Variants of a minibinder against a bacterial phospholipase/carboxylesterase/thioesterase domain-containing protein

The starting design is a 67-residue helical minibinder that rests its second and third helices against a bacterial phospholipase/carboxylesterase/thioesterase domain-containing protein. Every structure and binding outcome here is a computed prediction, and none has been measured in an experiment.

Target sequence: MEERTIRAITHGRYVVVPPANPGPAPMLVGFHGYAESAEQHADRLRAIPGADRWLIVSIQGLNRFYQRRTNDVVAGWMTRQDRELAIADNLAYVASVVDAASREWPTSYTLVYAGFSQGVAMMFRAAASSPRPVAGVIAVCGDVPPELESPALTRVRSALVCHGAGDEWYTAEIFAKDLHRLRGAGVQVRPLDFAGGHEWSDEVARAAAEYLREHHS

Starting design: MELDEMTDEQREELDRLLSAAAEEYKSNGTLGLDDLFGTVMSILEDFDLSDKAIREKAAELLKRVAE

The predicted pose of the binder on its target:
Amino acid sequence: MEERTIRAITHGRYVVVPPANPGPAPMLVGFHGYAESAEQHADRLRAIPGADRWLIVSIQGLNRFYQRRTNDVVAGWMTRQDRELAIADNLAYVASVVDAASREWPTSYTLVYAGFSQGVAMMFRAAASSPRPVAGVIAVCGDVPPELESPALTRVRSALVCHGAGDEWYTAEIFAKDLHRLRGAGVQVRPLDFAGGHEWSDEVARAAAEYLREHHS
Amino acid sequence: MELDEMTDEQREELDRLLSAAAEEYKSNGTLGLDDLFGTVMSILEDFDLSDKAIREKAAELLKRVAE
Repeated sequence: MEERTIRAITHGRYVVVPPANPGPAPMLVGFHGYAESAEQHADRLRAIPGADRWLIVSIQGLNRFYQRRTNDVVAGWMTRQDRELAIADNLAYVASVVDAASREWPTSYTLVYAGFSQGVAMMFRAAASSPRPVAGVIAVCGDVPPELESPALTRVRSALVCHGAGDEWYTAEIFAKDLHRLRGAGVQVRPLDFAGGHEWSDEVARAAAEYLREHHS
Repeated sequence: MELDEMTDEQREELDRLLSAAAEEYKSNGTLGLDDLFGTVMSILEDFDLSDKAIREKAAELLKRVAE
């Protein structure tokens, strides 16, 4: 049995929440968690105080499936099979979505990315390789992927990194390691250690609001 | 389903699958938490576990991975 891979054509899916006021707006790009949807993450982002001043683009991972428990259509960003090819495909896809959204809606060129759980690693990969500078990232309950070394991480200018004190997945040890890696690469890091678990909490939403306000310009 | 509602056969199969995932993660320095999320959540979903049971198994797995 001999394995082969080949490029195939598929359609990605994303949702857009236009800003409340017309005219050029900064773009907030969302990366959902495993077995979530673009809509679920868009709801988190639009609930951030002040987010109505941003063009919200919530991207759905390319790998769609039915969640067994709910029968909802959900997605993931990759599996371990052909992992590096899946990462490369999702990187090109994310860049295409950002470009398409920039052509369809007036934008100010300011980009902020926001990821939850599995989406955080994909967000960091996308920020580190973005053709356009990413002003900052909001990383909630997910890690800096291990393959991104200091030269790539240096491209991530600023990061709000959120850890739930009771998170069984994104543990305090991993959080501390991520802070060290980001700071060692010269990233301006704002840590948040919130009361809660593996979740997008109200405390996260409040910290994200301040972060977005600081980066709106 | 809670953990104490599992049959011995279910428990053994779950433990086997999670152990294999943990060993792959520990032995492959290029895998991140994002890889572990997909693998582990897929395994746990096959057993129709409660949110509490999922959290307990995740905690056990991450402790093992840290060793």

The binder sits mostly on target loops. Its L33, F37, V40, M41, A58 and L62 gather around the target's W169. Near the start of helix 2, binder D34 and D35 form salt bridges with target R125 and R83, respectively, and at the far end binder E45 and D46 engage target R68. On helix 3, binder R55 and A59 lie against target E168. Each variant is built on, and compared with, the best design so far, called the parent sequence.

The first variant combines D34→E and F37→H. According to the structural model, the pair increases binding to the target. Binder D34 pairs with target R125 but lies near the like-charged D143. The longer glutamate bridges both R83 and R125 of the target and escapes that repulsion, though a backbone hydrogen bond to Q118 goes. At binder position 37, histidine stays against target W169 and trades S117 and H198 for Y34. Better charge pairing is a plausible reason, but either change could be responsible. Both enter the parent sequence.

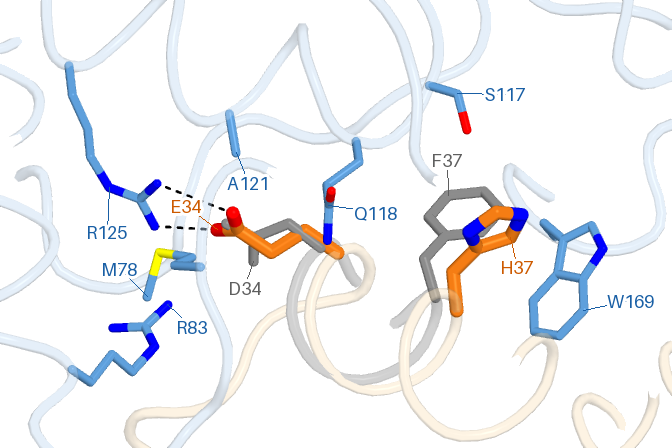
D34→E and F37→H near target R83, R125 and W169, with old side chains in gray, new ones in orange and target residues in blue. Dashes in these pictures mark polar contacts in a single prediction; the discussion ignores those that don't recur across predictions.

The next changes are D51→W and R55→A. On this prediction, they would make binding much weaker. Tryptophan still touches target R69 but cannot replace the aspartate's salt bridge, and alanine falls short of target E168. Binder E45 also loses its hold on target R68, and binder M41 leaves target W169, so the disturbance seems to spread into helix 2. Neither change is kept.

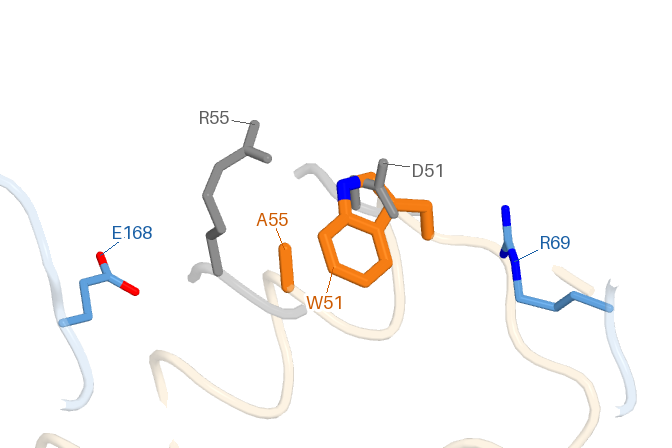
D51→W and R55→A with target R69 and E168.

Carrying L33→K and S42→Y, the modelled complex appears far less stable than with the parent sequence. Binder L33 nestles among target D143, W169, Y170 and I174, while binder S42 only grazes target Y34. The variant cannot be placed reliably, so there are no new contacts to read. A charge in the leucine's largely hydrophobic surroundings could be costly, though the tyrosine may contribute.

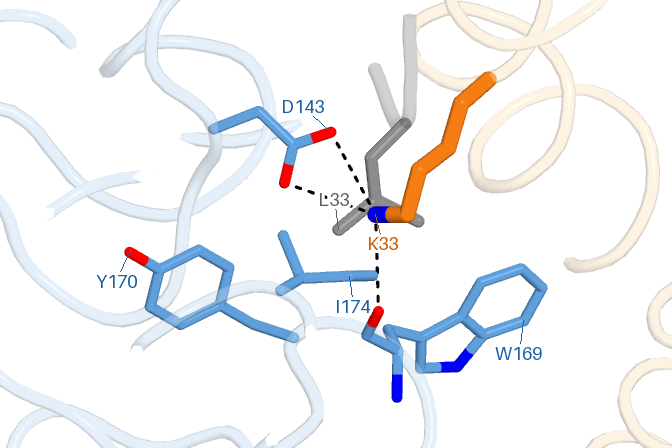
L33→K among target D143, W169, Y170 and I174.

With G32→H and E34→K, predicted affinity sinks far below that of the parent sequence. Binder G32 sits at the edge of target R83, D143 and P146, and binder E34 pairs with two target arginines. The variant brings both bulk and positive charge to this area and finds no dependable position on the target. The two effects cannot be separated here.

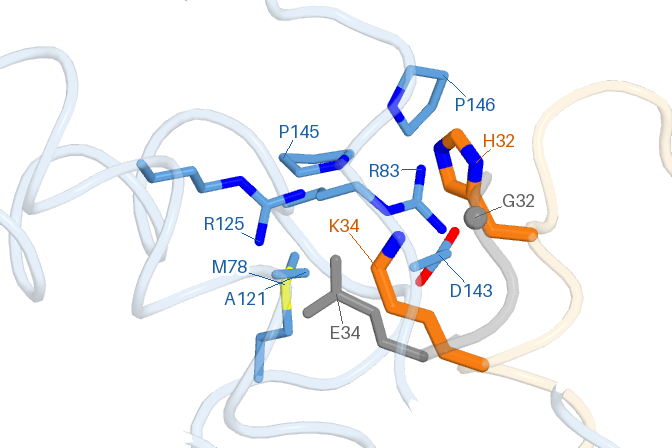
G32→H and E34→K near target R83, R125, D143 and P146.

Another variant pairs H37→Y with D46→E. According to the structural model, this leaves binding essentially unaffected. Tyrosine keeps the contact with target W169 and exchanges target Y34 for H198. Glutamate at binder position 46 loses the salt bridge and backbone hydrogen bond to target R68, while binder E34 gains contact with target M78 and a backbone hydrogen bond to Q118. Gains and losses may cancel, or each may matter little. The parent sequence stays.

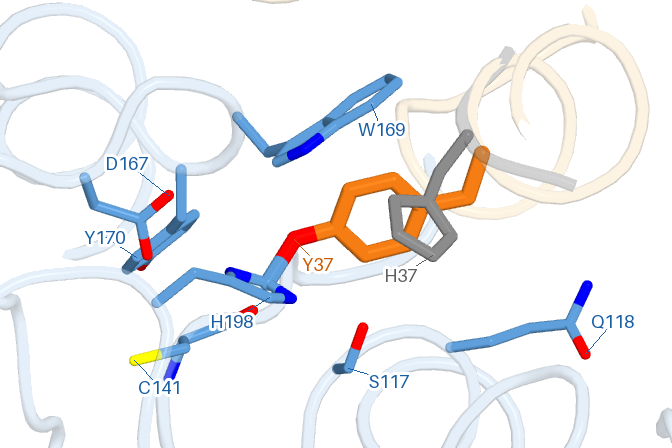
H37→Y with target S117, W169, Y170 and H198.

On this prediction, R55→D by itself would make binding weaker. The arginine lies along target E168, whereas the aspartate hardly reaches it, and binder M41 slips off target W169. A short acidic side chain probably suits this spot poorly because it offers less surface and faces another acid.

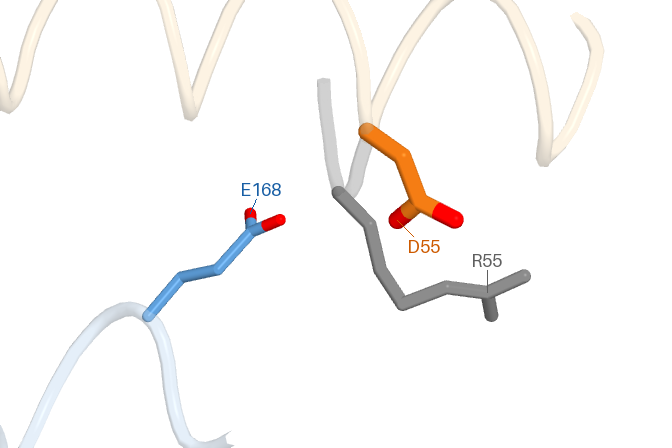
R55→D beside target E168.

Carrying E34→K alone, the modelled complex appears far less stable than with the parent sequence. The glutamate's salt bridges to target R83 and R125 are unavailable to lysine, and again no trustworthy placement emerges. This charge reversal is therefore sufficient without G32→H, probably because the two arginines repel the new side chain.

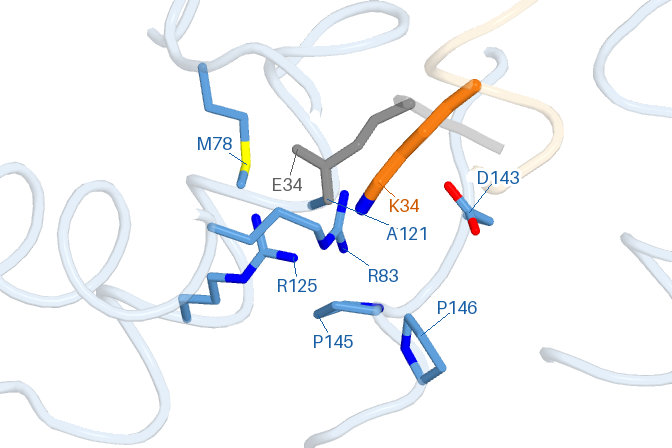
E34→K near target R83, R125 and D143.

With E45→I and D51→N, expected affinity falls far below that of the parent sequence. Binder E45 hydrogen bonds to the backbone of target R68 and R69. Isoleucine has no polar group to do this and merely brushes target A35 and Q67. The neutral asparagine at binder position 51 gives up the salt bridge to target R69 and makes no lasting contact. Both changes remove polar links to the same loop, which likely explains the drop.

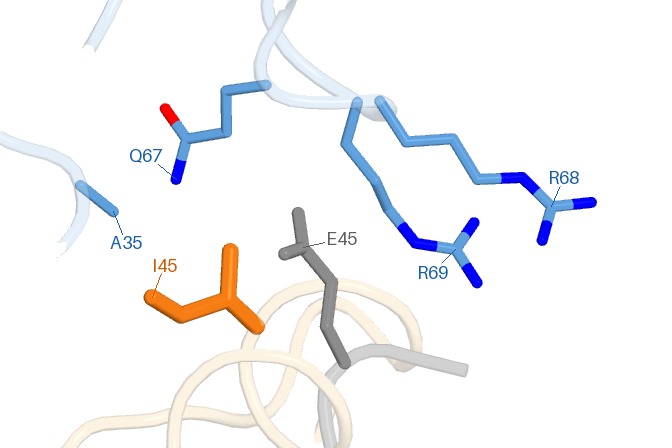
E45→I with target A35, Q67, R68 and R69.

According to the structural model, A58→F greatly decreases binding to the target. Alanine and phenylalanine both rest against target W169, so the contacts alone do not explain the result. One possibility is that the large ring crowds a space already shared by several binder side chains.

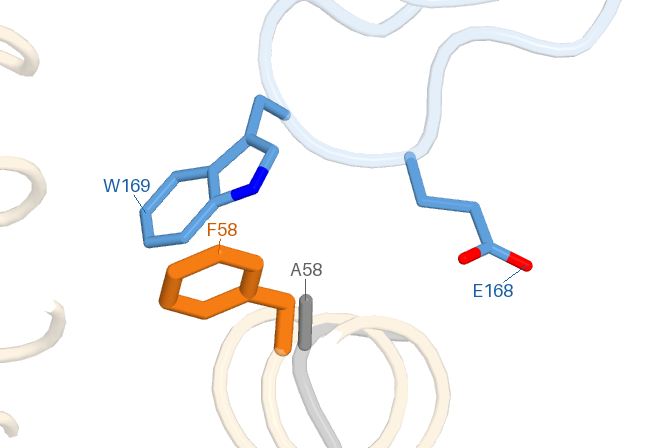
A58→F beside target E168 and W169.

Next come L31→V and E45→H. On this prediction, they would make binding much weaker. Valine loses the leucine's light touch on target R80, R83 and P146. Histidine only skims target Q67 and R68, without the glutamate's hydrogen bonds to the target backbone. Elsewhere, binder L36 and L62 gain contacts with target W169 and E168, respectively, as binder M41 and R55 lose them. Both variants that replace E45 fare badly, which suggests the acid matters, though neither isolates it.

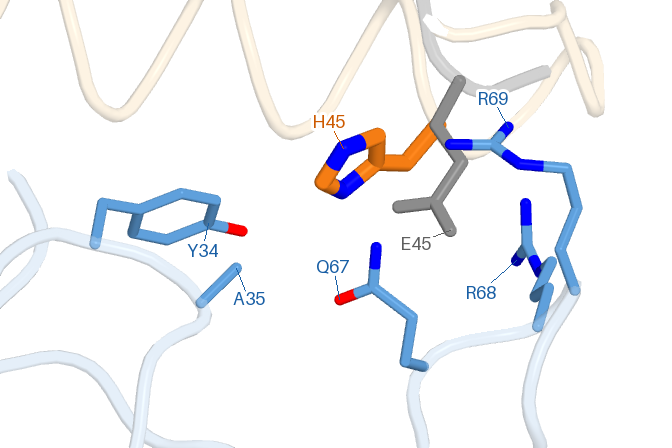
E45→H with target Y34, Q67, R68 and R69.

Carrying L49→Y, the modelled complex appears far less stable than with the parent sequence. This binder loop position keeps its backbone hydrogen bond to target R69 with either side chain. The one evident loss is the contact between binder M41 and target W169, which hardly accounts for so large a drop.

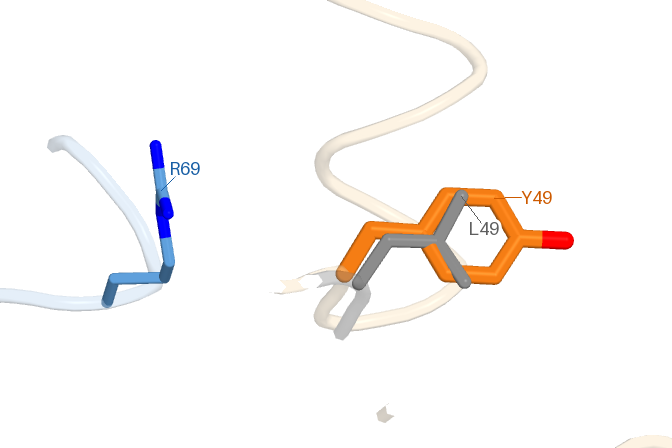
L49→Y beside target R69.

The E34→W variant's predicted affinity sinks far below that of the parent sequence. Tryptophan spreads across target S117, Q118, G142, W169 and H198 and hydrogen bonds to D143, but the salt bridges to target R83 and R125 are gone. The neighbouring binder L33 also loses its backbone hydrogen bond to target D143 and its packing against D143 and Y170. The added surface apparently cannot make up for the missing charge and the unsettled leucine.

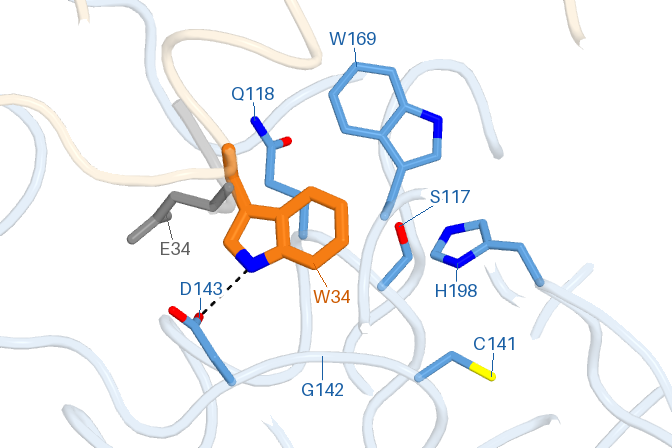
E34→W among target S117, Q118, D143, W169 and H198.

According to the structural model, L62→M increases binding to the target. Methionine lies against target W169 as the leucine does, and binder L61 now reaches that ring too. The flexible, unbranched side chain may let helix 3 settle more closely around the tryptophan. As the only change, it accounts for the predicted gain, and it joins E34 and H37 in the parent sequence.

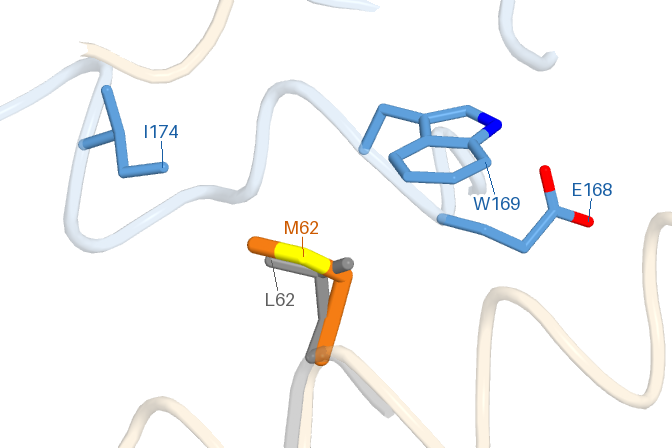
L62→M with target E168, W169 and I174.

The following variant has E34→R and A66→Y. On this prediction, they would make binding much weaker. Arginine finds a salt bridge with target E147, but puts positive charge beside target R83 and R125, the glutamate's former partners. Tyrosine packs against target I174, where the alanine only grazes target E173. Binder E24 gains a salt bridge to target R80, and binder D35 loses its packing against R83. Repulsion at position 34 probably outweighs the additions, in line with the lysine result.

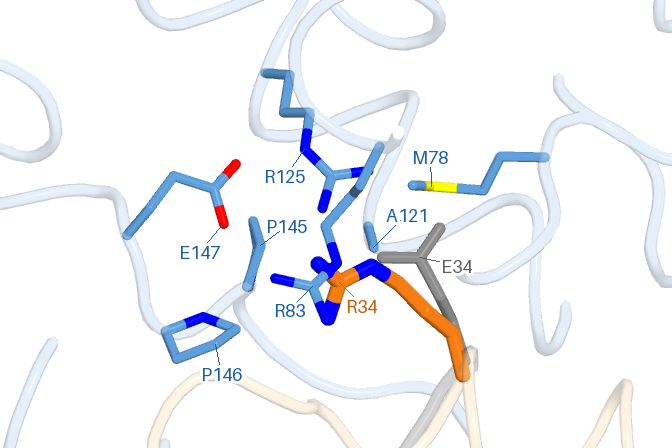
E34→R near target R83, R125 and E147.

Carrying S42→F and R55→H, the modelled complex appears less stable than with the parent sequence. Phenylalanine, like the serine, makes only glancing contact with target Y34. Histidine stays against target E168 and even adds a hydrogen bond, so the contacts offer no clear reason. Being mostly neutral, it may lack the arginine's attraction to that acid, though the phenylalanine could also be responsible.

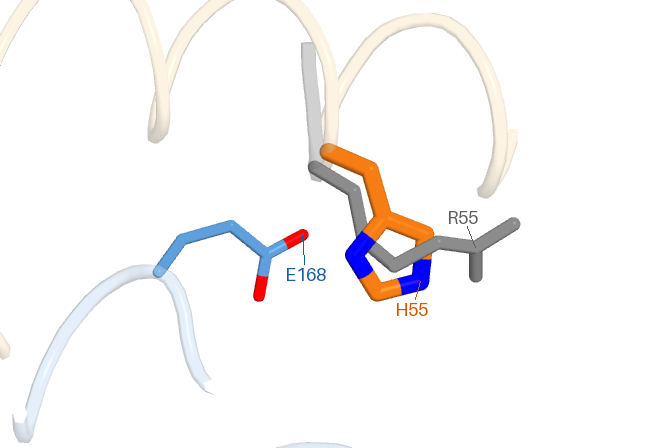
R55→H beside target E168.

With D51→E and A58→I, predicted affinity drops below that of the parent sequence. Glutamate keeps the negative charge yet loses the salt bridge to target R69, which suggests that length matters at binder position 51. Isoleucine touches target E168 as well as W169, but may crowd the site as proposed for phenylalanine. The share of each change is unknown.

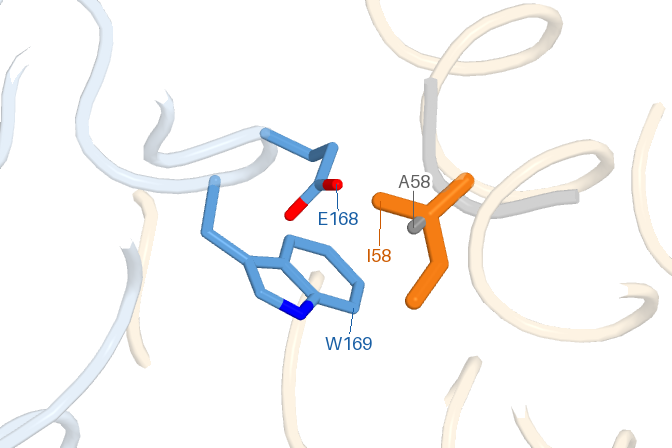
A58→I beside target E168 and W169.

Another variant combines E34→D with L44→M. According to the structural model, this increases binding to the target. Binder L44 has no consistent contact, whereas methionine reaches target W169. Aspartate recovers its starting arrangement, with packing against target M78, a backbone hydrogen bond to Q118 and a salt bridge to R125 alone, again close to D143. Binder L31 settles against target R83, and binder L33 leaves target I174. Fuller enclosure of the tryptophan may help, but neither change is tested alone. Both enter the parent sequence.

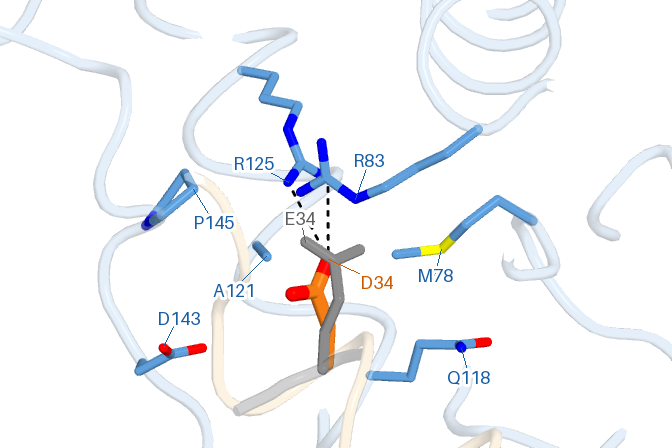
E34→D among target M78, R83, Q118, R125 and D143.

On this prediction, G32→D would make binding much weaker. The glycine scarcely meets the target, while aspartate forms salt bridges with target R83 and R125 and rests against P146. However, it also approaches the like-charged target E147. Binder L31 loses target R83, and binder D34 loses target M78 and its backbone hydrogen bond to Q118. Glycine's small size or backbone freedom may be what lets these neighbours sit well. The change is not kept.

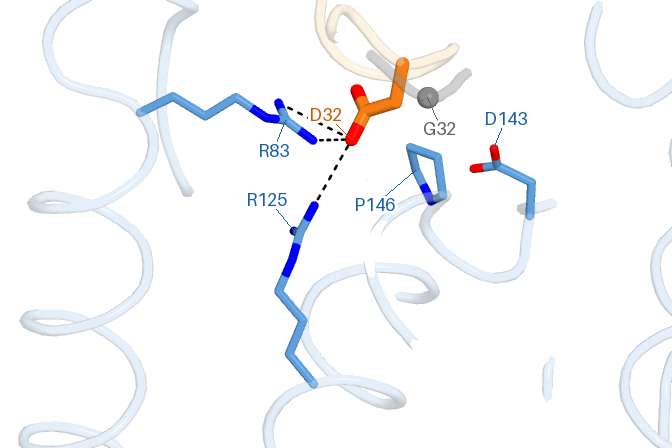
G32→D near target R83, R125, D143 and P146.

The best design of the series is: MELDEMTDEQREELDRLLSAAAEEYKSNGTLGLDDLHGTVMSIMEDFDLSDKAIREKAAELMKRVAE

It differs from the start by F37→H, L44→M and L62→M, with position 34 back at aspartate. It is predicted to bind far better than the starting design, and its interface is modelled with confidence.

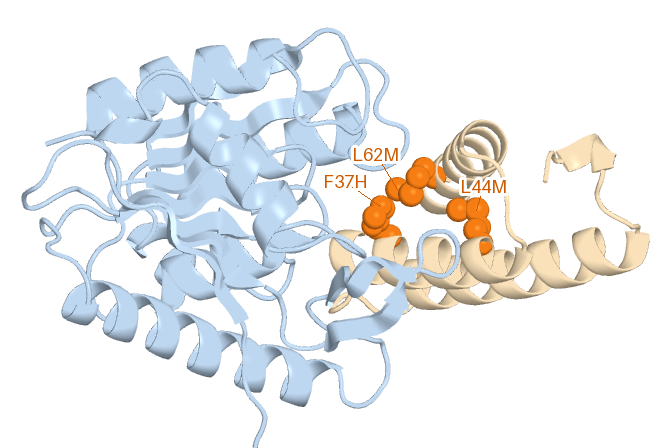
The whole final complex, with the target in pale blue, the binder in pale orange and the side chains that differ from the start as orange spheres.

The predictions favor a binder that encloses target W169 in closely fitted, mostly hydrophobic side chains. Binder L33, H37, V40, M41, M44, A58, L61 and M62 do this job. Methionine is preferred to leucine at 62, and possibly at 44. Position 37 appears to accept several aromatic rings, while 58 does best as a small alanine.

Around that core, the predictions favor complementary charges. Binder position 34 needs an acid, either aspartate or glutamate, facing the target's R83 and R125 region, with binder D35 alongside. Binder E45, D46, D48 and D51 hold the target's R68 and R69 loop, although the support for E45 and D51 comes only from paired changes. Arginine is the favored residue at binder position 55, beside target E168.

The changes to avoid, on these predictions, are a positive charge or a bulky ring at binder position 34, an acid at 55, large rings at 49 or 58, and replacement of G32 or, less certainly, L33. Extra contacts do not guarantee stronger predicted binding, especially when they dislodge neighbours that already fit.